Engineer: The target is a spore cortex-lytic protein from Eubacteriales, possibly a single domain. Its site spans several strands, neighboring loops and a helical stretch.

Target sequence: MPSQGYLFARVFTSDAMIPVEDATVTVTQISPEGLVELLAVWLTDESGKTDMLMVPTPDLAASQAPSEEQPFASVNITAEHPLYERIIVRDVQVFPNTVSEQELQLIPLNEFPEVWDQTESFDVPPQNL

Starting antibody Fv, numbered sequentially along each chain: VH: EVQLVQSGAEVKKPGSSVKVSCKASGGSSNNIIFSWVRQAPGQGLEWMGAIFVVFDKANYAQKFQGRVTITADESTSTAYMELSSLRSEDTAVYYCARNYDDMIYIYYWGQGTLVTVSS VL: NFMLTQPHSVSESPGKTVTISCTRSSGSIGSNFVQWYQQRPGSAPTTVIYEDNKRASGVPDRFSGSIDSSSNSASLTISGLKTEDEADYYCQSADLELGILVFGGGTKLTVL

Folding the sequences together gives this model.
């Protein structure tokens, strides 16, 4: 029988942690068959915060041996907003009986600074939880 | 360490309401969950409900659904529990409690608030 | 949801070891962490064990917690019993799908 943890996200910009409202945040997993499974789609509120998702995690009984590691579920989180570069954070860990908060820093789009500018796309690695 | 200090004892008449406060001090800005637990004389601990402060969203035990309202004021680190339509069987000590770190279980306990409901 | 069943009372002599059980009625005991609380007469509860087997701050190492998946139960073990251990003990777990916490009925420990 699986355990559960809770997950939500905070979306912000700059080092001043300015919240980004109305960002679309998507939580996905890869199924054993290799298919993308959608777990949640949110819009951030005025404080840049999503709702909370209950995520199934491995059973706590499977890790009863003396160990400093706990079992976890892995999810991928995407944040999108028309004024910001899309970010994908992979392998976000969700632990049983824990509220996990994923902070997502969006980078403003650099619209047309030059005619042939190519914007570098990169994935920001998630902070380990 | 986190400390929880509750409001003082109350004596209420049947049919009225009571609102108990719980002020937290110490700790960090983690994902705070306040629980309310009551204990009638000679009885065990009974979970009434909890609030996830970040979301301002409460979950209630089925027994109390519709009579209990749990709220929190994040700016003052204070949780509230209001129980309406009081009956004599609501005479109990009411405890507030708080989670450890970001975990979903009770770790810190308040001192308790005696609520006596008598005609 | 589920229930957590504890013996109503247990007793043992000073210096001995006692074990208090906490059996989950449905679903796996291993699905959620189990906590143990001590309540002395006239006092608020205090946490003695959290996350199945971790001792709360200031709790002597003669207190230990364990999980037994085969009996679907948790246990609080107190070795080297002292008269100050005389108290009520409650286990607690959660049903996170329903978003609720569940307490056991409590066990009165008497130290003879």

Analyst: Every structure and binding outcome here is a computed prediction, not an assay result. Each variant is compared with the parent, the best design so far.

Engineer: Light-chain S28 in CDR-L1 grazes target M1. Which direction does binding move with S28N?

Analyst: Nowhere; the prediction stays flat, so the parent stands. Asparagine brushes target D59 instead, suggesting a peripheral position.

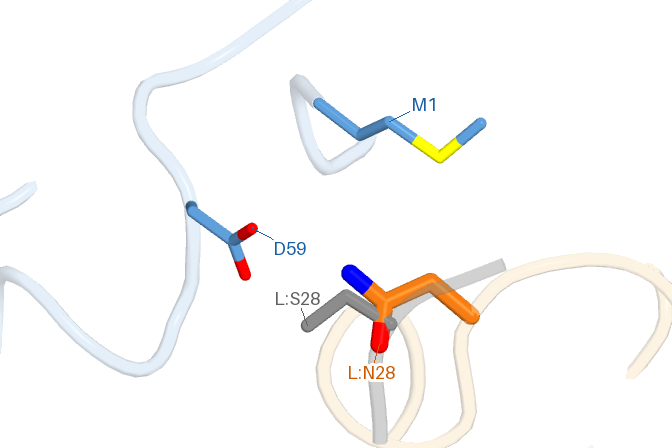
Light-chain S28N near target M1 and D59, with the old side chain gray, the new orange and target residues blue. Each close-up shows one of several predicted models, with close polar atoms joined by dashes; some don't hold up in repeat predictions, and the text doesn't count them.

Engineer: Light-chain F33 in CDR-L1 rests against target L60 and N97, and its backbone hydrogen-bonds to N97. Is F33L expected to enhance or reduce affinity?

Analyst: It's expected to do neither, and isn't kept. Leucine preserves those contacts, so an aromatic ring seems unnecessary.

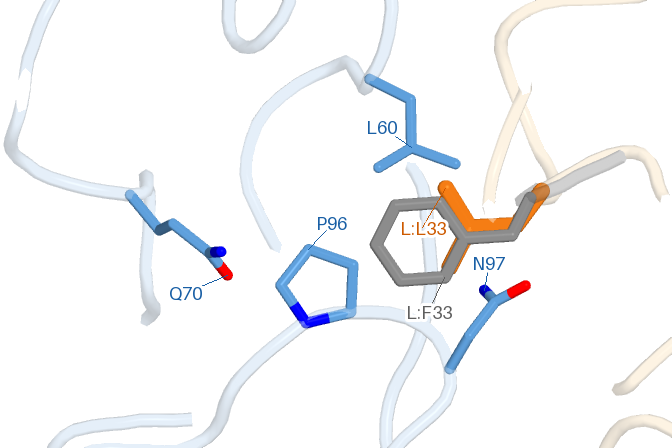
Light-chain F33L with target L60, Q70, P96 and N97.

Engineer: What's the likely effect of light-chain F33S, against the same target residues?

Analyst: A predicted loss in binding. Serine hydrogen-bonds to target N97 but gives up packing there and against L60. The polar contact apparently can't replace nonpolar bulk.

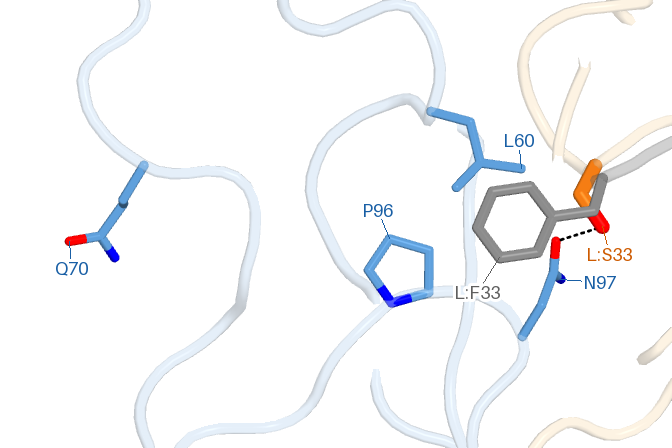
Light-chain F33S with target L60 and N97.

Engineer: Heavy-chain F55 in CDR-H2 covers target F8, K49, D51 and M52. Would F55R, together with light-chain F33D, be a step backward?

Analyst: Yes, predicted binding worsens. Arginine forms salt bridges with target D45 and D51 but leaves M52, while aspartate loses target L60. Lost hydrophobic packing may outweigh the salt bridges, though neither mutation can be blamed alone.

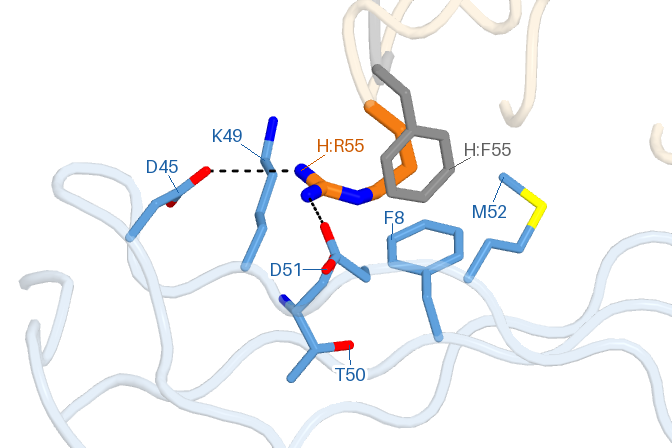
Heavy-chain F55R with target F8, D45, K49, D51 and M52.

Engineer: Heavy-chain F52 in CDR-H2 touches target Y6 and M52, and light-chain G30 in CDR-L1 shares a backbone hydrogen bond with target L60. Would F52M plus G30A hurt binding?

Analyst: No, the pair is predicted to help, and both enter the parent. Methionine keeps only target M52, while alanine retains the backbone bond and adds packing against target A61. Its methyl group may fill space beside the helix, but the credit can't be divided.

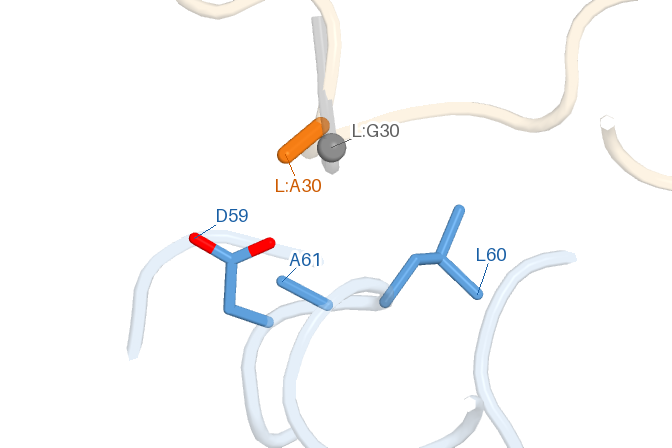
Light-chain G30A with target D59, L60 and A61.

Engineer: Which way does binding move with light-chain F33E, replacing the ring against target L60 and N97?

Analyst: Sharply downward, in the prediction. Glutamate still touches both, but the backbone bond to N97 disappears. Placing a charge against the target's leucine is probably costly.

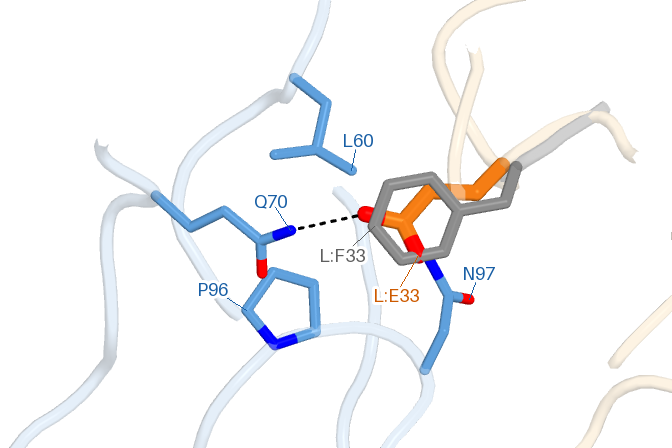
Light-chain F33E with target L60 and N97.

Engineer: Heavy-chain N31 in CDR-H1 contacts target F8 and V99. Light-chain L96 in CDR-L3 meets target Q4 and N97, with a backbone bond to Y6. Should N31Y with L96V enhance or reduce affinity?

Analyst: They're expected to reduce it greatly. No reliable bound arrangement emerges, so contacts can't explain the loss or single out either mutation.

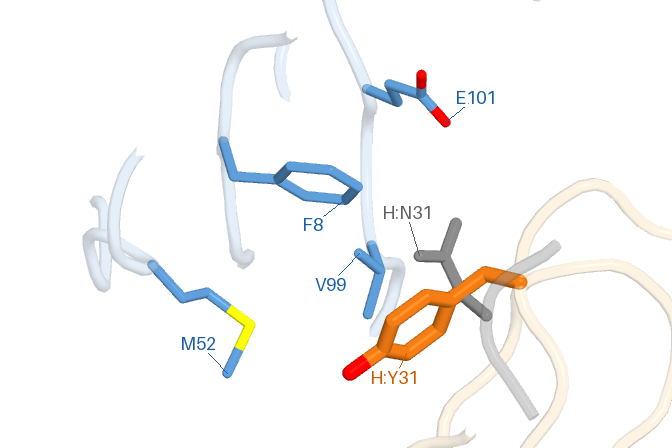
Heavy-chain N31Y with target F8, M52, V99 and E101.

Engineer: Light-chain G99 in CDR-L3 has no consistent contact with the target. What's the likely effect of G99L?

Analyst: A gain in binding is expected, and the mutation carries forward. Leucine reaches target Y6, plausibly burying part of that ring. Heavy-chain N31 also gains a hydrogen bond to the target V99 backbone, and heavy-chain M103 and I104 add contacts with target N97.

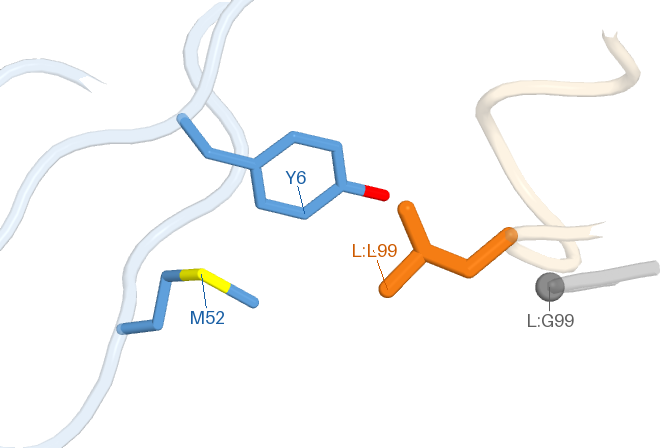
Light-chain G99L with target Y6 and M52.

Engineer: Light-chain A30 now bonds to the target L60 backbone, and light-chain L99 leans on target Y6. Would A30G with L99G be a step backward?

Analyst: Yes, modelled binding worsens, so alanine and leucine stay. The L60 bond survives, but the leucine's Y6 contact vanishes. That fits a useful role for this packing, although added glycine flexibility could also matter.

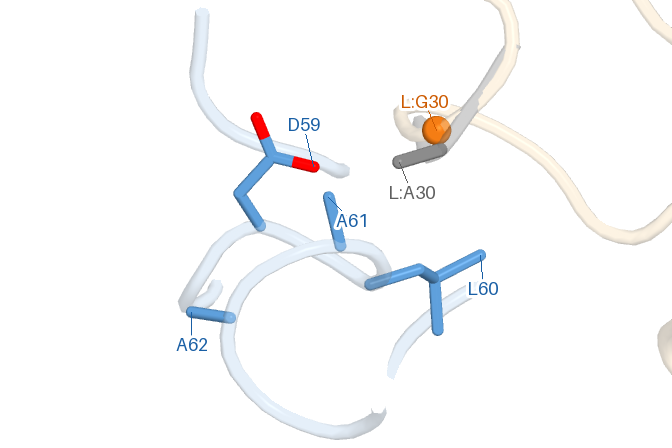
Light-chain A30G with target D59, L60, A61 and A62.

Engineer: Heavy-chain D102 in CDR-H3 pairs backbone to backbone with target V99. Would D102N hurt how the binder sticks?

Analyst: No, no real effect is predicted, and aspartate remains. Asparagine adds packing and another hydrogen bond to V99. Perhaps the backbone pairing, which both residues provide, matters most.

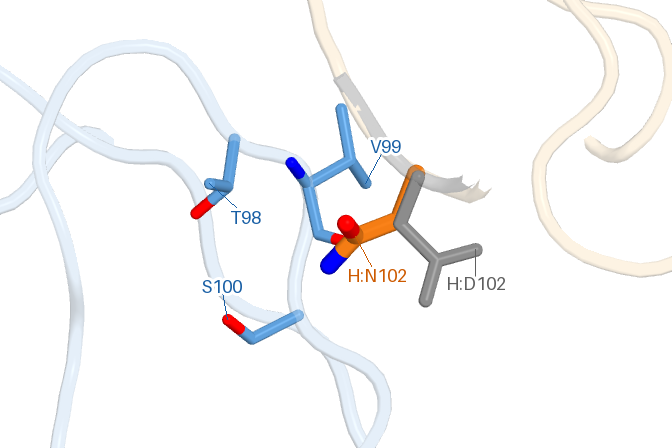
Heavy-chain D102N with target T98, V99 and S100.

Engineer: Heavy-chain M103 in CDR-H3 lies against target N97 and T98, and light-chain L99 against target Y6. Where does binding go with M103F plus L99V?

Analyst: Predicted binding falls steeply. Phenylalanine keeps only T98, valine scarcely reaches Y6, and heavy-chain I104 loses a hydrogen bond to target N97. The ring may be too rigid, the valine too short, or both.

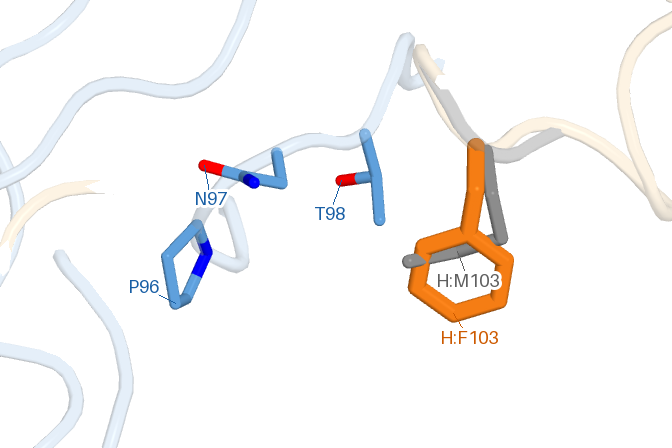
Heavy-chain M103F with target P96, N97 and T98.

Engineer: In this parent, light-chain F33 touches target Q70 as well as L60 and N97. Is F33N expected to be affinity-enhancing or affinity-reducing?

Analyst: Expected to be reducing. Asparagine keeps L60 and N97 but loses Q70, and heavy-chain I104 again drops a bond to target N97. A small amide probably suits this partly nonpolar patch poorly.

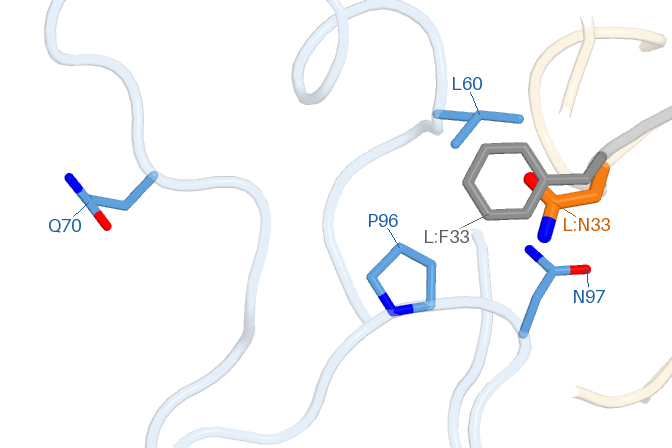
Light-chain F33N with target L60, Q70 and N97.

Engineer: Heavy-chain I104 in CDR-H3 sits among target Y6, N97, T98 and V99, hydrogen-bonding through its backbone to N97. What's the likely effect of I104L?

Analyst: Binding is predicted to weaken. Leucine keeps the backbone pairing but loses the additional N97 bond and the T98 contact. The two residues are the same size, so branching seems to matter.

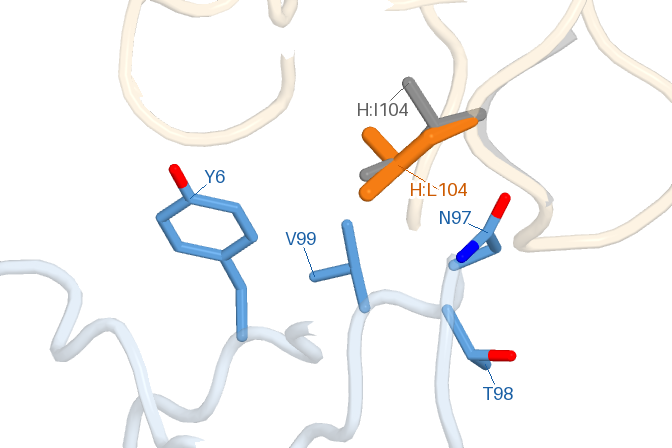
Heavy-chain I104L with target Y6, N97, T98 and V99.

Engineer: Would heavy-chain M103Y, beside target N97 and T98, with light-chain F33T, beside target L60, Q70 and N97, be a step backward?

Analyst: Yes, computed binding worsens greatly. Tyrosine retains only T98 and threonine only N97, suggesting a looser fit around target N97 from both chains.

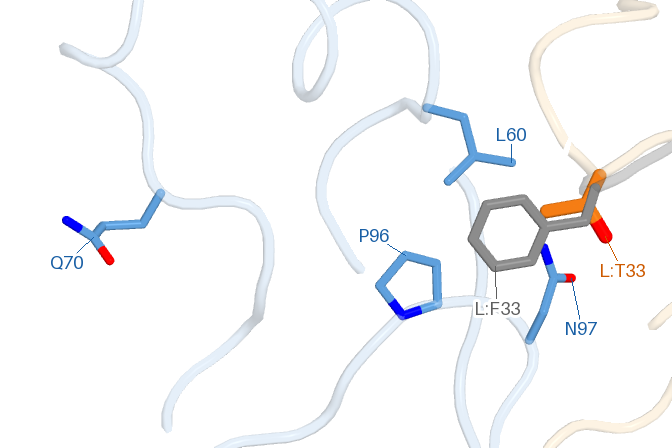
Light-chain F33T with target L60, Q70, P96 and N97.

Engineer: Would light-chain F33T alone, on that same patch, hurt binding?

Analyst: Yes, it's predicted to hurt, though less than the pair. Threonine touches target L60 and hydrogen-bonds to N97 but misses Q70, probably offering too little nonpolar surface. The comparison suggests heavy-chain M103Y adds damage in the paired variant.

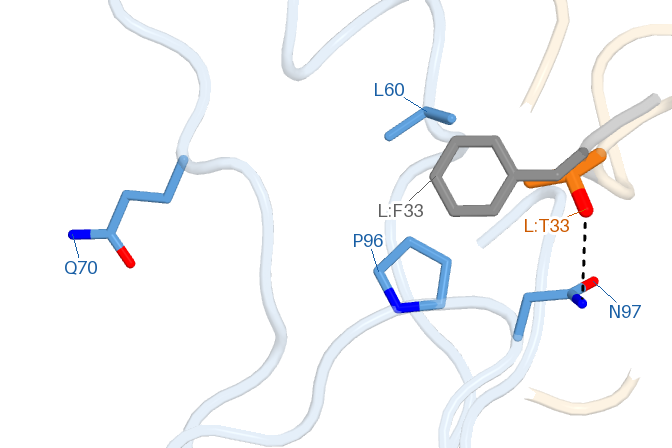
Light-chain F33T with target L60, Q70 and N97.

Engineer: Light-chain N32 in CDR-L1 only skims target L60 and N97. Which direction does binding move with N32S?

Analyst: Upward, by prediction, so it joins the parent. Serine's own contacts are just as faint and don't explain the gain. Light-chain A30 picks up target D59, so a smaller side chain may let the loop settle closer.

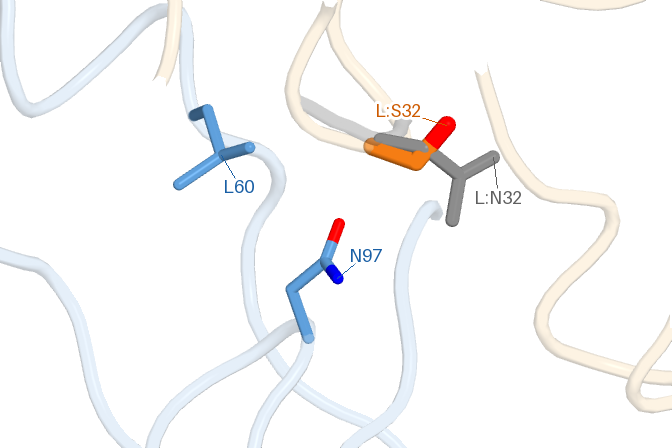
Light-chain N32S with target L60 and N97.

Engineer: Which design comes out best overall?

Analyst: The one carrying heavy-chain F52M and light-chain G30A, N32S and G99L. It's predicted to bind far better than the starting antibody, with a confidently modelled interface.

Its sequence: VH: EVQLVQSGAEVKKPGSSVKVSCKASGGSSNNIIFSWVRQAPGQGLEWMGAIMVVFDKANYAQKFQGRVTITADESTSTAYMELSSLRSEDTAVYYCARNYDDMIYIYYWGQGTLVTVSS VL: NFMLTQPHSVSESPGKTVTISCTRSSGSIASSFVQWYQQRPGSAPTTVIYEDNKRASGVPDRFSGSIDSSSNSASLTISGLKTEDEADYYCQSADLELLILVFGGGTKLTVL

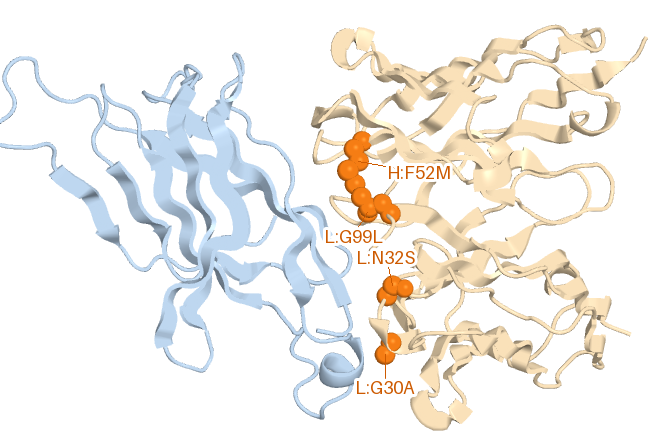
The final complex, with the target pale blue, the binder pale orange and side chains that differ from the start as orange spheres.

Engineer: What does this target want from a binder?

Analyst: The predictions favor backbone hydrogen bonds surrounded by well-fitted nonpolar side chains. Heavy-chain D102 and I104 pair with the backbones of target V99 and N97. The first tolerates asparagine, while the second prefers isoleucine to leucine. Heavy-chain N31, V54 and F55 cover target F8, and light-chain L96 meets target Q4 and N97.

On the light chain, the favored choices are phenylalanine or leucine at 33 against target L60 and N97, leucine at 99 to reach target Y6, and a small serine at 32. Light-chain A30 and heavy-chain M52 are favored as a pair.

The predictions argue against polar or acidic residues at light-chain 33 and, less certainly, aromatic replacements for heavy-chain M103. They also disfavor combining heavy-chain N31Y with light-chain L96V, and trading hydrophobic packing for extra polar contacts.